Interface edits in a minibinder designed against Moraxella LolB

The target was the outer-membrane lipoprotein LolB from Moraxella.

Target sequence: MKFTRPLILALVATGSLTACQTLPKTAPVINEQTYDDVLRFAITGKIGITTNTANGKQAGSAFYNWGQEDERFAIDLTGAFGMGATQIRYDGQQATLTNDKGEIQADSPEALLQKATGWHAPISHLPHWIVGKTAQGDTDSQQDEQGRLTQSTNDDWTASFEYPKNSPRPSRLVIHHTDGHHVVMTIVYPN

Starting binder sequence: SEDDEDMEDFVNNFVKQVGEEMEDMMEKHFKDMENKMKGHPEMHEFYKEMGKLLKKYRKGSKEEKKEIFRKMLKLDDEAIAAKLAAQ

The two are predicted to dock like this:
Amino acid sequence: MKFTRPLILALVATGSLTACQTLPKTAPVINEQTYDDVLRFAITGKIGITTNTANGKQAGSAFYNWGQEDERFAIDLTGAFGMGATQIRYDGQQATLTNDKGEIQADSPEALLQKATGWHAPISHLPHWIVGKTAQGDTDSQQDEQGRLTQSTNDDWTASFEYPKNSPRPSRLVIHHTDGHHVVMTIVYPN
Amino acid sequence: SEDDEDMEDFVNNFVKQVGEEMEDMMEKHFKDMENKMKGHPEMHEFYKEMGKLLKKYRKGSKEEKKEIFRKMLKLDDEAIAAKLAAQ
């Protein structure tokens, strides 16, 4: 009989616990494609996550590479101290999470998140927030004087958007859940 | 960003729940990366320092483990920030 250890502990305590030779070729190629035509980006940065659990607050951080093309994506997470690798993939039909302990699969990114963390979040909409746009079903959206999105809510999640001077794209997102979870992402477009 | 409460929760949970198997894996990782990064002086020194701190961590009391792990996390954040600035 297998006992699953608390998943939040595995995600929060160490990020991922092995170095794996990550194949960056699973990320979409980002060239001269305009954002007006498709939702497409390649970004890197740091993500920090705080969540409430039955055992108290858990917090963790990771360095990430994230490639997106419409609904498809590839995310590589590296935990603290350069330890471990977690690969998250969605090809439009199946979402997978792979680390040194194995692989889990789901029919959607939301189902994968639920299976991995127990969270209910519309994470397929997060790529829109990353590029500074509203997602389907957003409410209470606010804009700055330049017309850039500064706050938006989807379901129980509310995001605040921070921008570099004169950039239409956020460099930082702060996302809060009504239950006290929060996520902070820094966003860097390499090249 | 600095959220002192989140940092302390993470440190407390790590020290509480991480045992010798994980510590062995971390020690091997730091040694392997120290050797791999010989051509990259800043990362080589980073992993060398992490190895030293982990050895002290493994010998420390619970409170010493928390202090050392907190130091390791701050150095890791600095290394990540330097990597991102070089992009």
């Amino acid at each position: 009989m297998k006992f699953t250890r608390p998943l939040i502990l595995a995600l929060v305590a160490t990020g991922s616990l092995t170095a794996c030779q990550t194949l960056p070729k699973t990320a979409p190629v980002i060239n001269e494609q305009t954002y007006d035509d498709v939702l497409r980006f390649a970004i890197t940065g740091k993500i920090g996550i705080t969540t409430n659990t039955a055992n108290g607050k858990q917090a963790g951080s990771a360095f990430y590479n994230w490639g997106q093309e419409d609904e498809r994506f590839a995310i590589d997470l590296t935990g603290a101290f350069g330890m471990g690798a977690t690969q998250i993939r969605y090809d439009g039909q199946q979402a997978t999470l792979t680390n040194d302990k194995g692989e889990i699969q789901a029919d959607s990114p939301e189902a994968l998140l639920q299976k991995a963390t127990g969270w209910h979040a519309p994470i397929s909409h997060l790529p829109h927030w990353i590029v500074g746009k509203t997602a389907q079903g957003d409410t209470d959206s606010q804009q700055d004087e330049q017309g850039r999105l500064t706050q938006s809510t989807n379901d129980d999640w509310t995001a605040s958007f921070e921008y570099p001077k004169n950039s239409p794209r956020p460099s930082r997102l702060v996302i809060h859940h009504t239950d006290g979870h929060h996520v902070v992402m820094t966003i860097v477009y390499p090249n | 960003s600095e959220d002192d409460e989140d940092m302390e929760d993470f440190v407390n949970n790590f020290v509480k729940q991480v045992g010798e198997e994980m510590e062995d894996m971390m020690e091997k990782h730091f040694k392997d990366m120290e050797n791999k990064m010989k051509g990259h002086p800043e990362m080589h020194e980073f992993y060398k320092e992490m190895g030293k701190l982990l050895k002290k961590y493994r010998k420390g009391s619970k409170e010493e483990k928390k202090e050392i792990f907190r130091k390791m996390l701050k150095l890791d954040d600095e290394a990540i920030a330097a990597k991102l600035a070089a992009q």

All structures and binding outcomes described here were predicted by computation, and none was measured.

1. Change: p.Asp9Glu, p.Asn13Leu and p.Asp76Leu. Predicted hold on the target: much looser. The starting design remained the incumbent, the best design so far. Its Asp9 lay against target Lys57, while its Asn13 and Asp76 hydrogen-bonded to the target backbone at Lys57 and Phe81, respectively. Leucine side chains cannot make such bonds, which may explain why the variant had no reliable pose, although no single edit could be blamed.

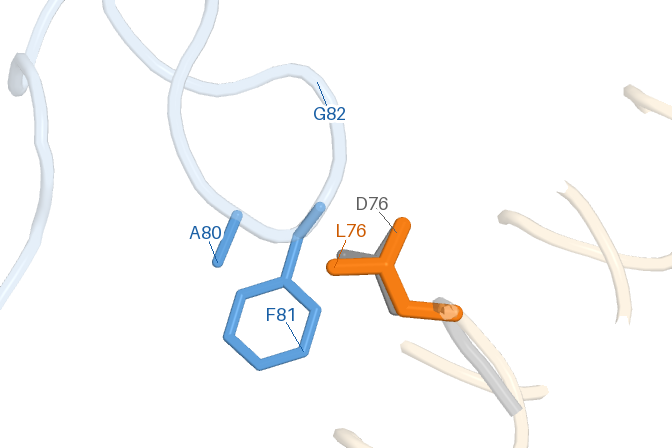
The p.Asp76Leu edit, overlaid on the earlier pose, with the old side chain gray, the new one orange and target Ala80, Phe81 and Gly82 blue. The close-ups each come from a single predicted structure, whose polar contacts are dashed; the text follows the consensus of the predictions, so the two can differ.

2. If p.Phe10Met, p.Met72Ser and p.Leu73Phe went ahead, the incumbent was predicted to remain the better binder, so it was kept. Binder Phe10 had touched target Ala59, and Met72 and Leu73 in helix 4 had rested against target Phe81. The variant could not be placed with confidence. A small polar serine and a bulkier phenylalanine may together have spoiled the fit around the target's ring.

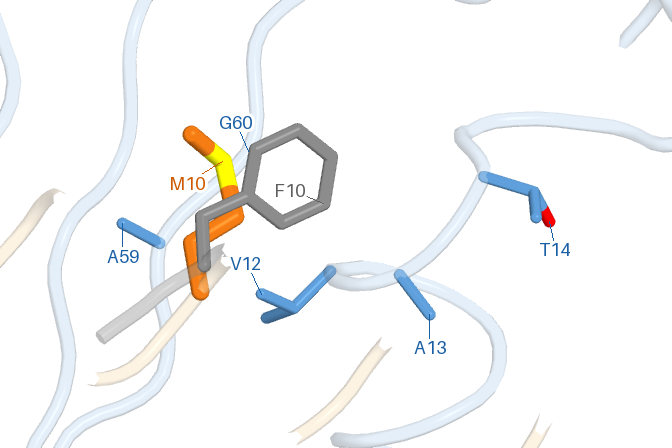
The p.Phe10Met edit, overlaid on the earlier pose, near target Ala59 and Gly60.

3. This step modeled p.Ser1His, p.Phe30Gly and p.Phe69Met, which appeared to impair binding severely and were dropped. Binder Ser1 had no lasting target contact, whereas Phe30 in helix 2 and Phe69 in helix 4 both met target Phe81. No dependable pose emerged. Glycine removes the aromatic surface and tends to destabilize helices, making position 30 a plausible but unisolated cause.

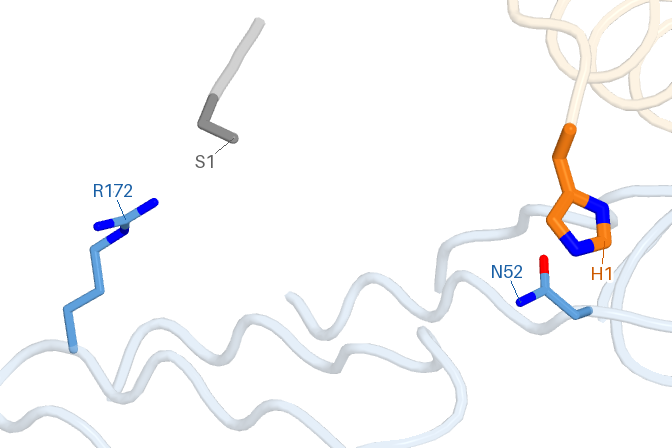
The p.Ser1His edit, overlaid on the earlier pose, near target Asn52 and Arg172.

4. Change: p.Glu5Arg. Predicted hold on the target: neither tighter nor looser. Glu5 in binder helix 1 had formed a salt bridge with target Lys57, and the arginine found no steady partner. That the charge could be reversed suggested this bridge contributed little. The incumbent kept Glu5.

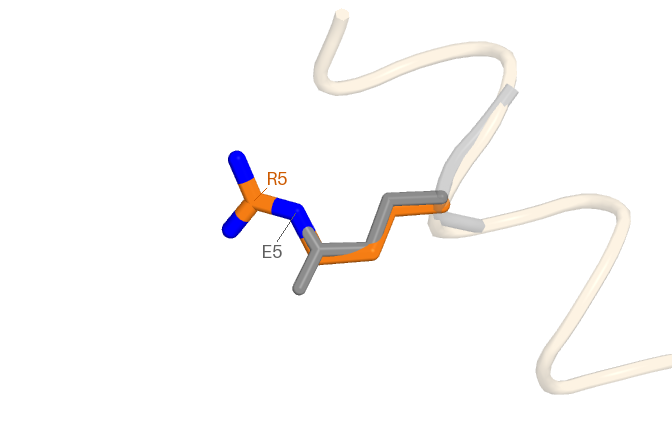
The p.Glu5Arg edit, with the old binder overlaid on the new pose and no target residue close enough to draw.

5. With p.Phe10Gln in place, the incumbent was predicted to be outperformed by a wide margin, and the edit was carried forward. Phe10 in binder helix 1 had touched target Ala59. Glutamine kept that contact, reached target Gly60 and hydrogen-bonded to target Ser61, so an amide probably suited this strand of small residues better than a nonpolar ring. The pose also shifted: binder Asp9 gained a salt bridge to target Lys57, while binder Asp6 lost its bond to target Thr50 and binder Leu84 left target Phe63.

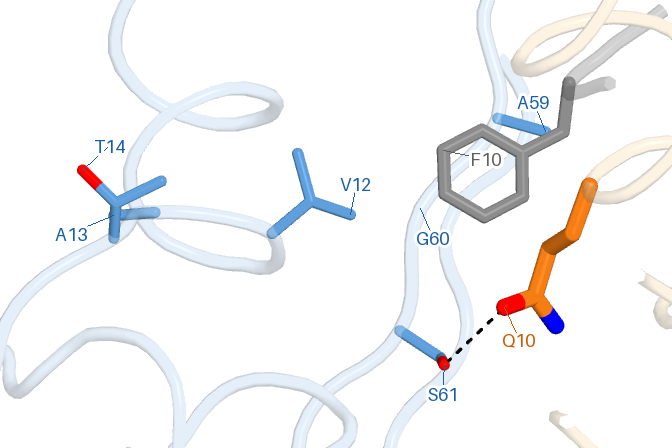
The p.Phe10Gln edit beside target Ala59, Gly60 and Ser61.

6. Modeled together, p.Asp3Tyr, p.Gln10His and p.Asp76Glu appeared to impair binding greatly and were rejected. In the incumbent, Asp3 paired with target Arg172, Gln10 bonded to target Ser61, and Asp76 bonded to the backbone of target Phe81. Each edit altered the charge, shape or reach of a polar partner, but without a trustworthy pose their effects could not be separated.

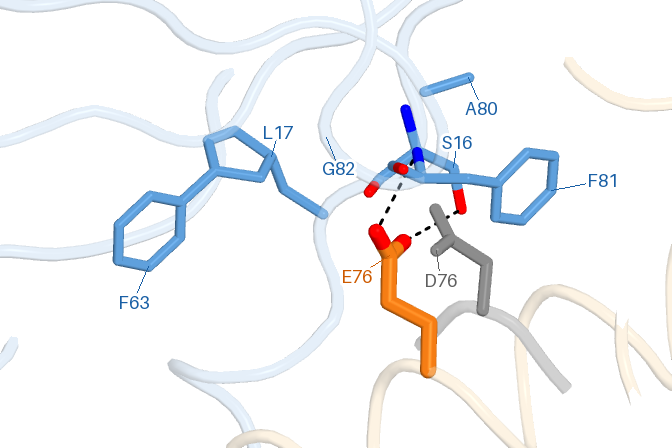
The p.Asp76Glu edit near target Phe63, Ala80, Phe81 and Gly82.

7. Change: p.Gln10Phe, p.Met25Ile and p.Phe30Leu. Predicted hold on the target: much looser. The incumbent stood, and the variant's placement was uncertain. Restoring binder Phe10 removed the amide that bonded to target Ser61. In helix 2, Met25 had touched target Thr14 and Phe30 had touched target Phe81, so altered packing there may have added to the loss.

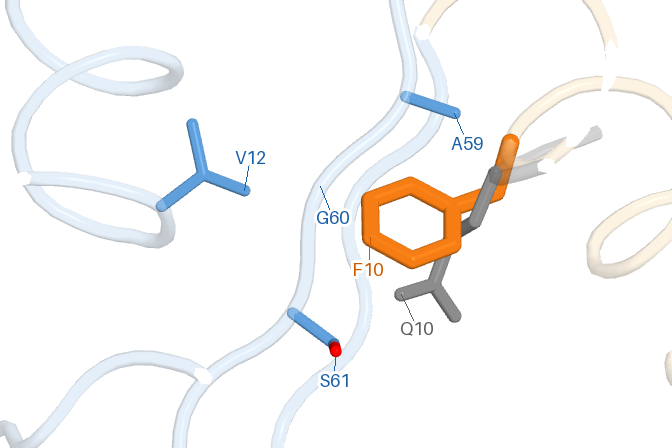
The p.Gln10Phe edit, overlaid on the earlier pose, beside target Ala59, Gly60 and Ser61.

8. If p.Asp9Tyr, p.His29Lys and p.Tyr47Val went ahead, the incumbent was expected to be matched, and it was retained. Binder Tyr9 lay against target Lys57 in place of the salt bridge. Binder positions 29 and 47 lost their hydrogen bonds to the backbone of target Phe81, with Lys29 still touching target Met83 and Val47 meeting target Leu17. Binder Asp6 regained its bond to target Thr50 and packed against target His182, possibly offsetting those losses.

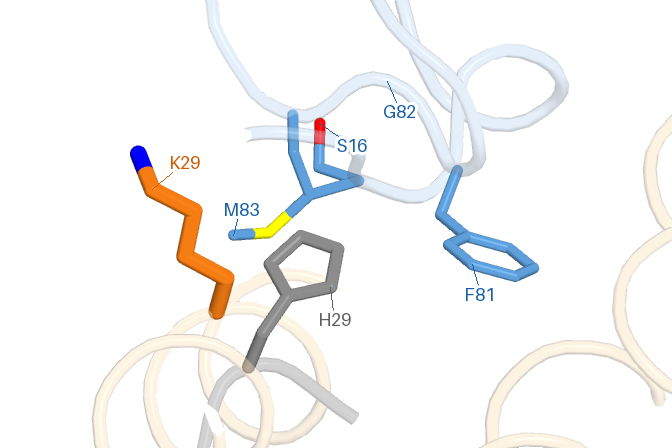
The p.His29Lys edit near target Phe81, Gly82 and Met83.

9. The edit modeled here was p.Leu73Tyr, which appeared to impair binding severely and was discarded. Leu73 in binder helix 4 had helped enclose target Phe81, and tyrosine left the complex without a reliable arrangement. A large ring probably crowded this hydrophobic pocket, a reading consistent with the phenylalanine variant in step 2.

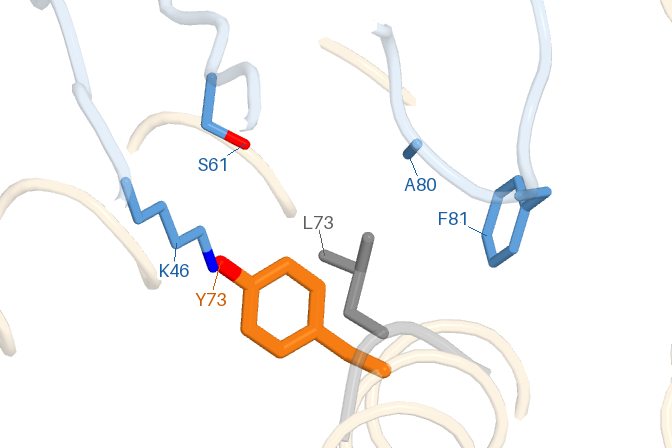
The p.Leu73Tyr edit, overlaid on the earlier pose, near target Lys46, Ser61, Ala80 and Phe81.

10. Change: p.Asp77Val. Predicted hold on the target: much looser. Asp77 in binder helix 4 had formed a salt bridge with target Lys46, whereas valine made no persistent contact. The binder shifted, losing the bridges from its Asp3 and Asp9 to target Arg172 and Lys57, and the contact of its Gln10 with target Gly60. The charge pair thus seemed to help position the whole binder, and Asp77 stayed.

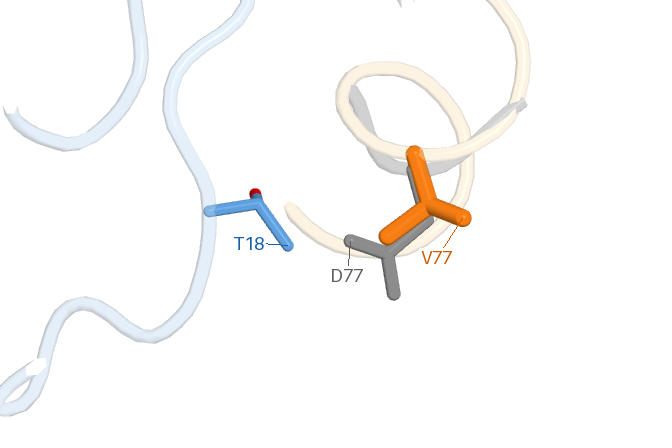
The p.Asp77Val edit near target Thr18, with the old binder overlaid on the new pose.

11. With p.Asp76Asn in place, the incumbent was predicted to be matched as a binder, and the edit was not adopted. Like aspartate, asparagine touched target Phe81 and bonded to its backbone. Binder Gln17 also gained a contact with target Leu9. Size and hydrogen bonding seemed to matter more than charge at position 76.

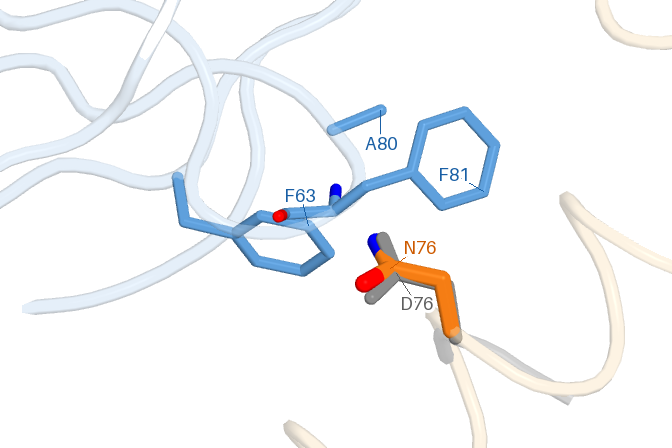
The p.Asp76Asn edit beside target Phe63, Ala80 and Phe81.

12. This step modeled p.Met25Glu, which appeared to enhance binding and entered the incumbent. Met25 in binder helix 2 had rested on target Thr14, while glutamate only grazed target Thr14, Gly15 and Met83. These contacts did not explain the gain, although a charged, helix-compatible residue may have suited the edge of the interface.

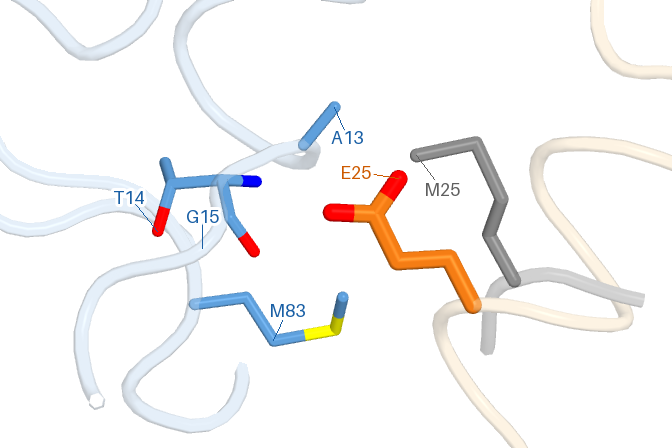
The p.Met25Glu edit near target Thr14, Gly15 and Met83.

13. Change: p.Ile80Tyr. Predicted hold on the target: tighter. Ile80 in binder helix 4 had contacted target Phe63. Tyrosine preserved that contact, lay over target Gly45, and hydrogen-bonded to target Thr44 and the Gly45 backbone. Its ring plausibly covered the surface left open by glycine while its hydroxyl reached polar partners. Binder Glu2 and Asp76 also gained contacts with target Val174 and Phe63, respectively, and the edit was kept.

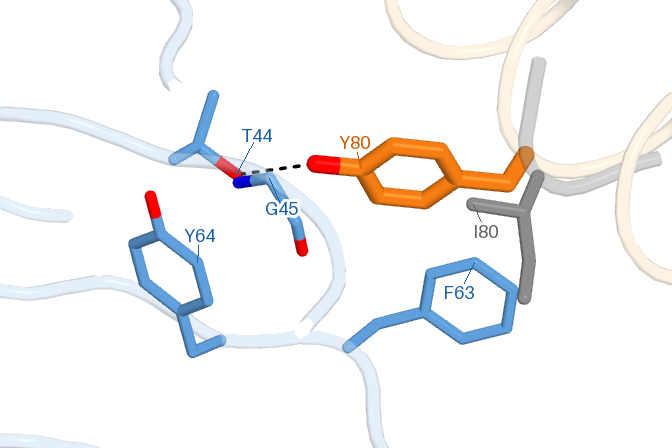
The p.Ile80Tyr edit beside target Thr44, Gly45, Phe63 and Tyr64.

14. If p.Asp3Glu went ahead, the incumbent was expected to be matched, so it stayed unchanged. Asp3 in binder helix 1 had formed a salt bridge with target Arg172, which the longer glutamate merely brushed. That bridge seemed dispensable in this setting.

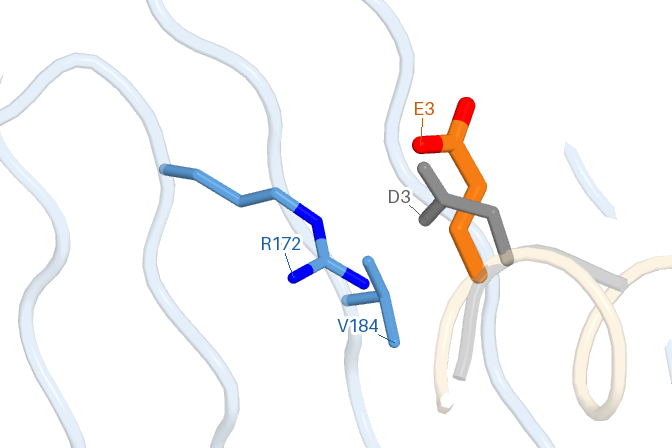
The p.Asp3Glu edit near target Arg172 and Val184.

15. Modeled together, p.Glu2Leu, p.Leu73Met and p.Asp76Asn appeared to impair binding and were rejected. Binder Glu2 had touched target Val174 and bonded to target His182, whereas leucine met target Lys46 and Val184. Binder Met73 still contacted target Phe81, but Asn76 lacked the backbone bond it had kept in step 11 and did not reach target Ala80. The lost hydrogen bonds may have outweighed a new one from binder Asn13 to the backbone of target Ala59.

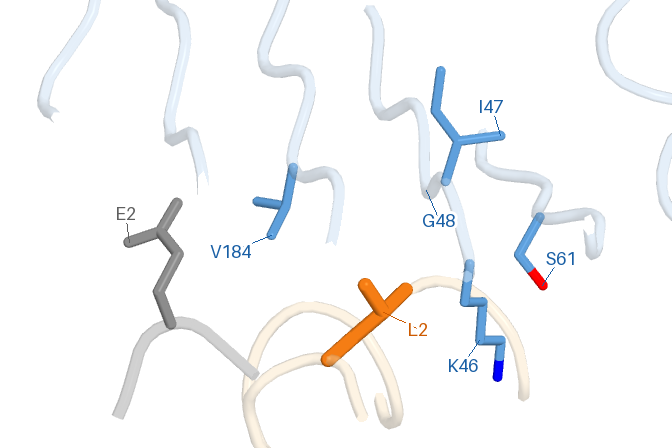
The p.Glu2Leu edit near target Lys46 and Val184, with the old binder overlaid on the new pose.

16. Change: p.Met50Leu. Predicted hold on the target: neither tighter nor looser. Both side chains reached from binder helix 3 to target Phe81, suggesting that this part of the pocket accepted either medium-sized hydrophobic residue. The incumbent kept Met50.

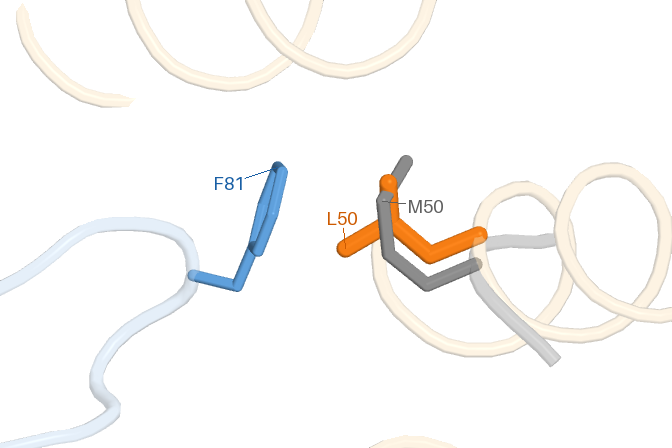
The p.Met50Leu edit beside target Phe81.

17. With p.Asp3Glu, p.Asp6Leu and p.Asp9Glu in place, the incumbent was predicted to be outperformed, and all three helix 1 edits were adopted. Glu3 kept the bridge to target Arg172 and added contact with target Val184. Leu6 exchanged a hydrogen bond to target His182 for packing against target Gly48 and Ile49. Glu9 lay along target Lys57 and Ala59 without the former salt bridge, and binder Asn13 gained bonds to the backbone of both. Covering the strand with leucine may have helped, but only p.Asp3Glu had been tried alone, with no clear effect.

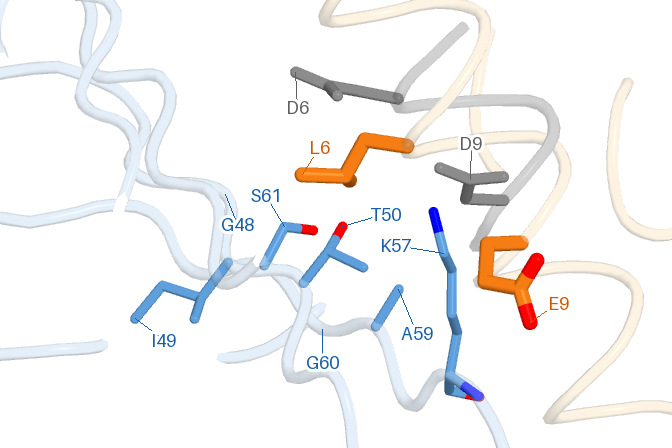
The p.Asp6Leu and p.Asp9Glu edits near target Gly48, Ile49, Lys57 and Ala59.

18. The edit modeled here was p.Asp76Ile, which appeared to impair binding and was not kept. Isoleucine still touched target Phe63 and Phe81 but lost target Ala80 and the hydrogen bond to the Phe81 backbone. Binder Tyr47 lost its bond to that backbone too. Together with the earlier leucine, glutamate and asparagine variants, this suggested that the target loop favored a short polar partner at binder position 76.

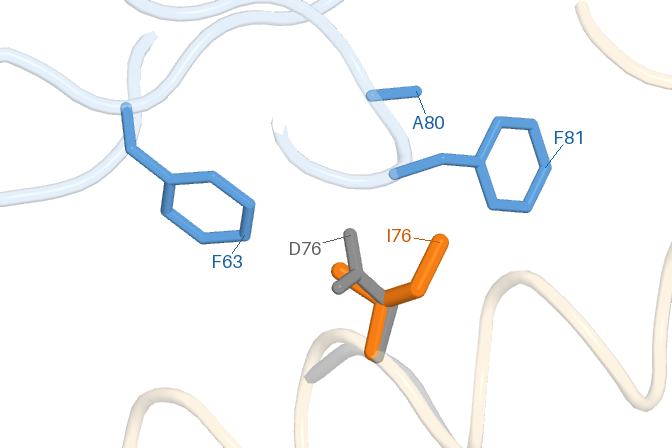
The p.Asp76Ile edit near target Phe63, Ala80 and Phe81, with the old binder overlaid on the new pose.

The best design overall came from step 17 and was predicted to bind far better than the start, with a confidently modeled interface. It carried p.Asp3Glu, p.Asp6Leu, p.Asp9Glu, p.Phe10Gln, p.Met25Glu and p.Ile80Tyr.

Final binder sequence: SEEDELMEEQVNNFVKQVGEEMEDEMEKHFKDMENKMKGHPEMHEFYKEMGKLLKKYRKGSKEEKKEIFRKMLKLDDEAYAAKLAAQ

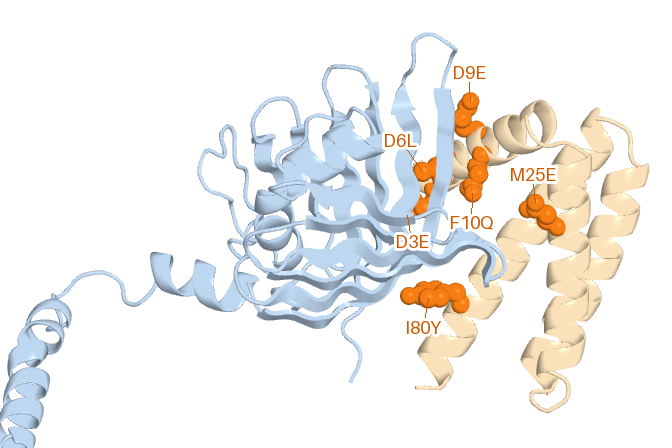
The final complex, with the target pale blue, the binder pale orange and the side chains that differ from the start as orange spheres.

The predictions favored a binder that enclosed the loop residue Phe81 of the target in a hydrophobic pocket, here built from binder Met26, Phe30, Met50, Phe69, Met72 and Leu73. Beside it, they favored a short polar residue at binder position 76 to bond to the loop backbone, and an acid at 77 to pair with target Lys46. Along the target's strands, they preferred side chains that both packed and hydrogen-bonded: binder Gln10 at target Ser61, and binder Tyr80 at target Thr44 and Gly45. Binder Glu25 was favored for unclear reasons, and Glu3, Leu6 and Glu9 as a group.

The predictions tolerated arginine at binder position 5 and leucine at 50. They disfavored tyrosine at 73, isoleucine at 76 and valine at 77. Combined edits also cautioned, less directly, against shrinking the residues that lined the pocket for target Phe81.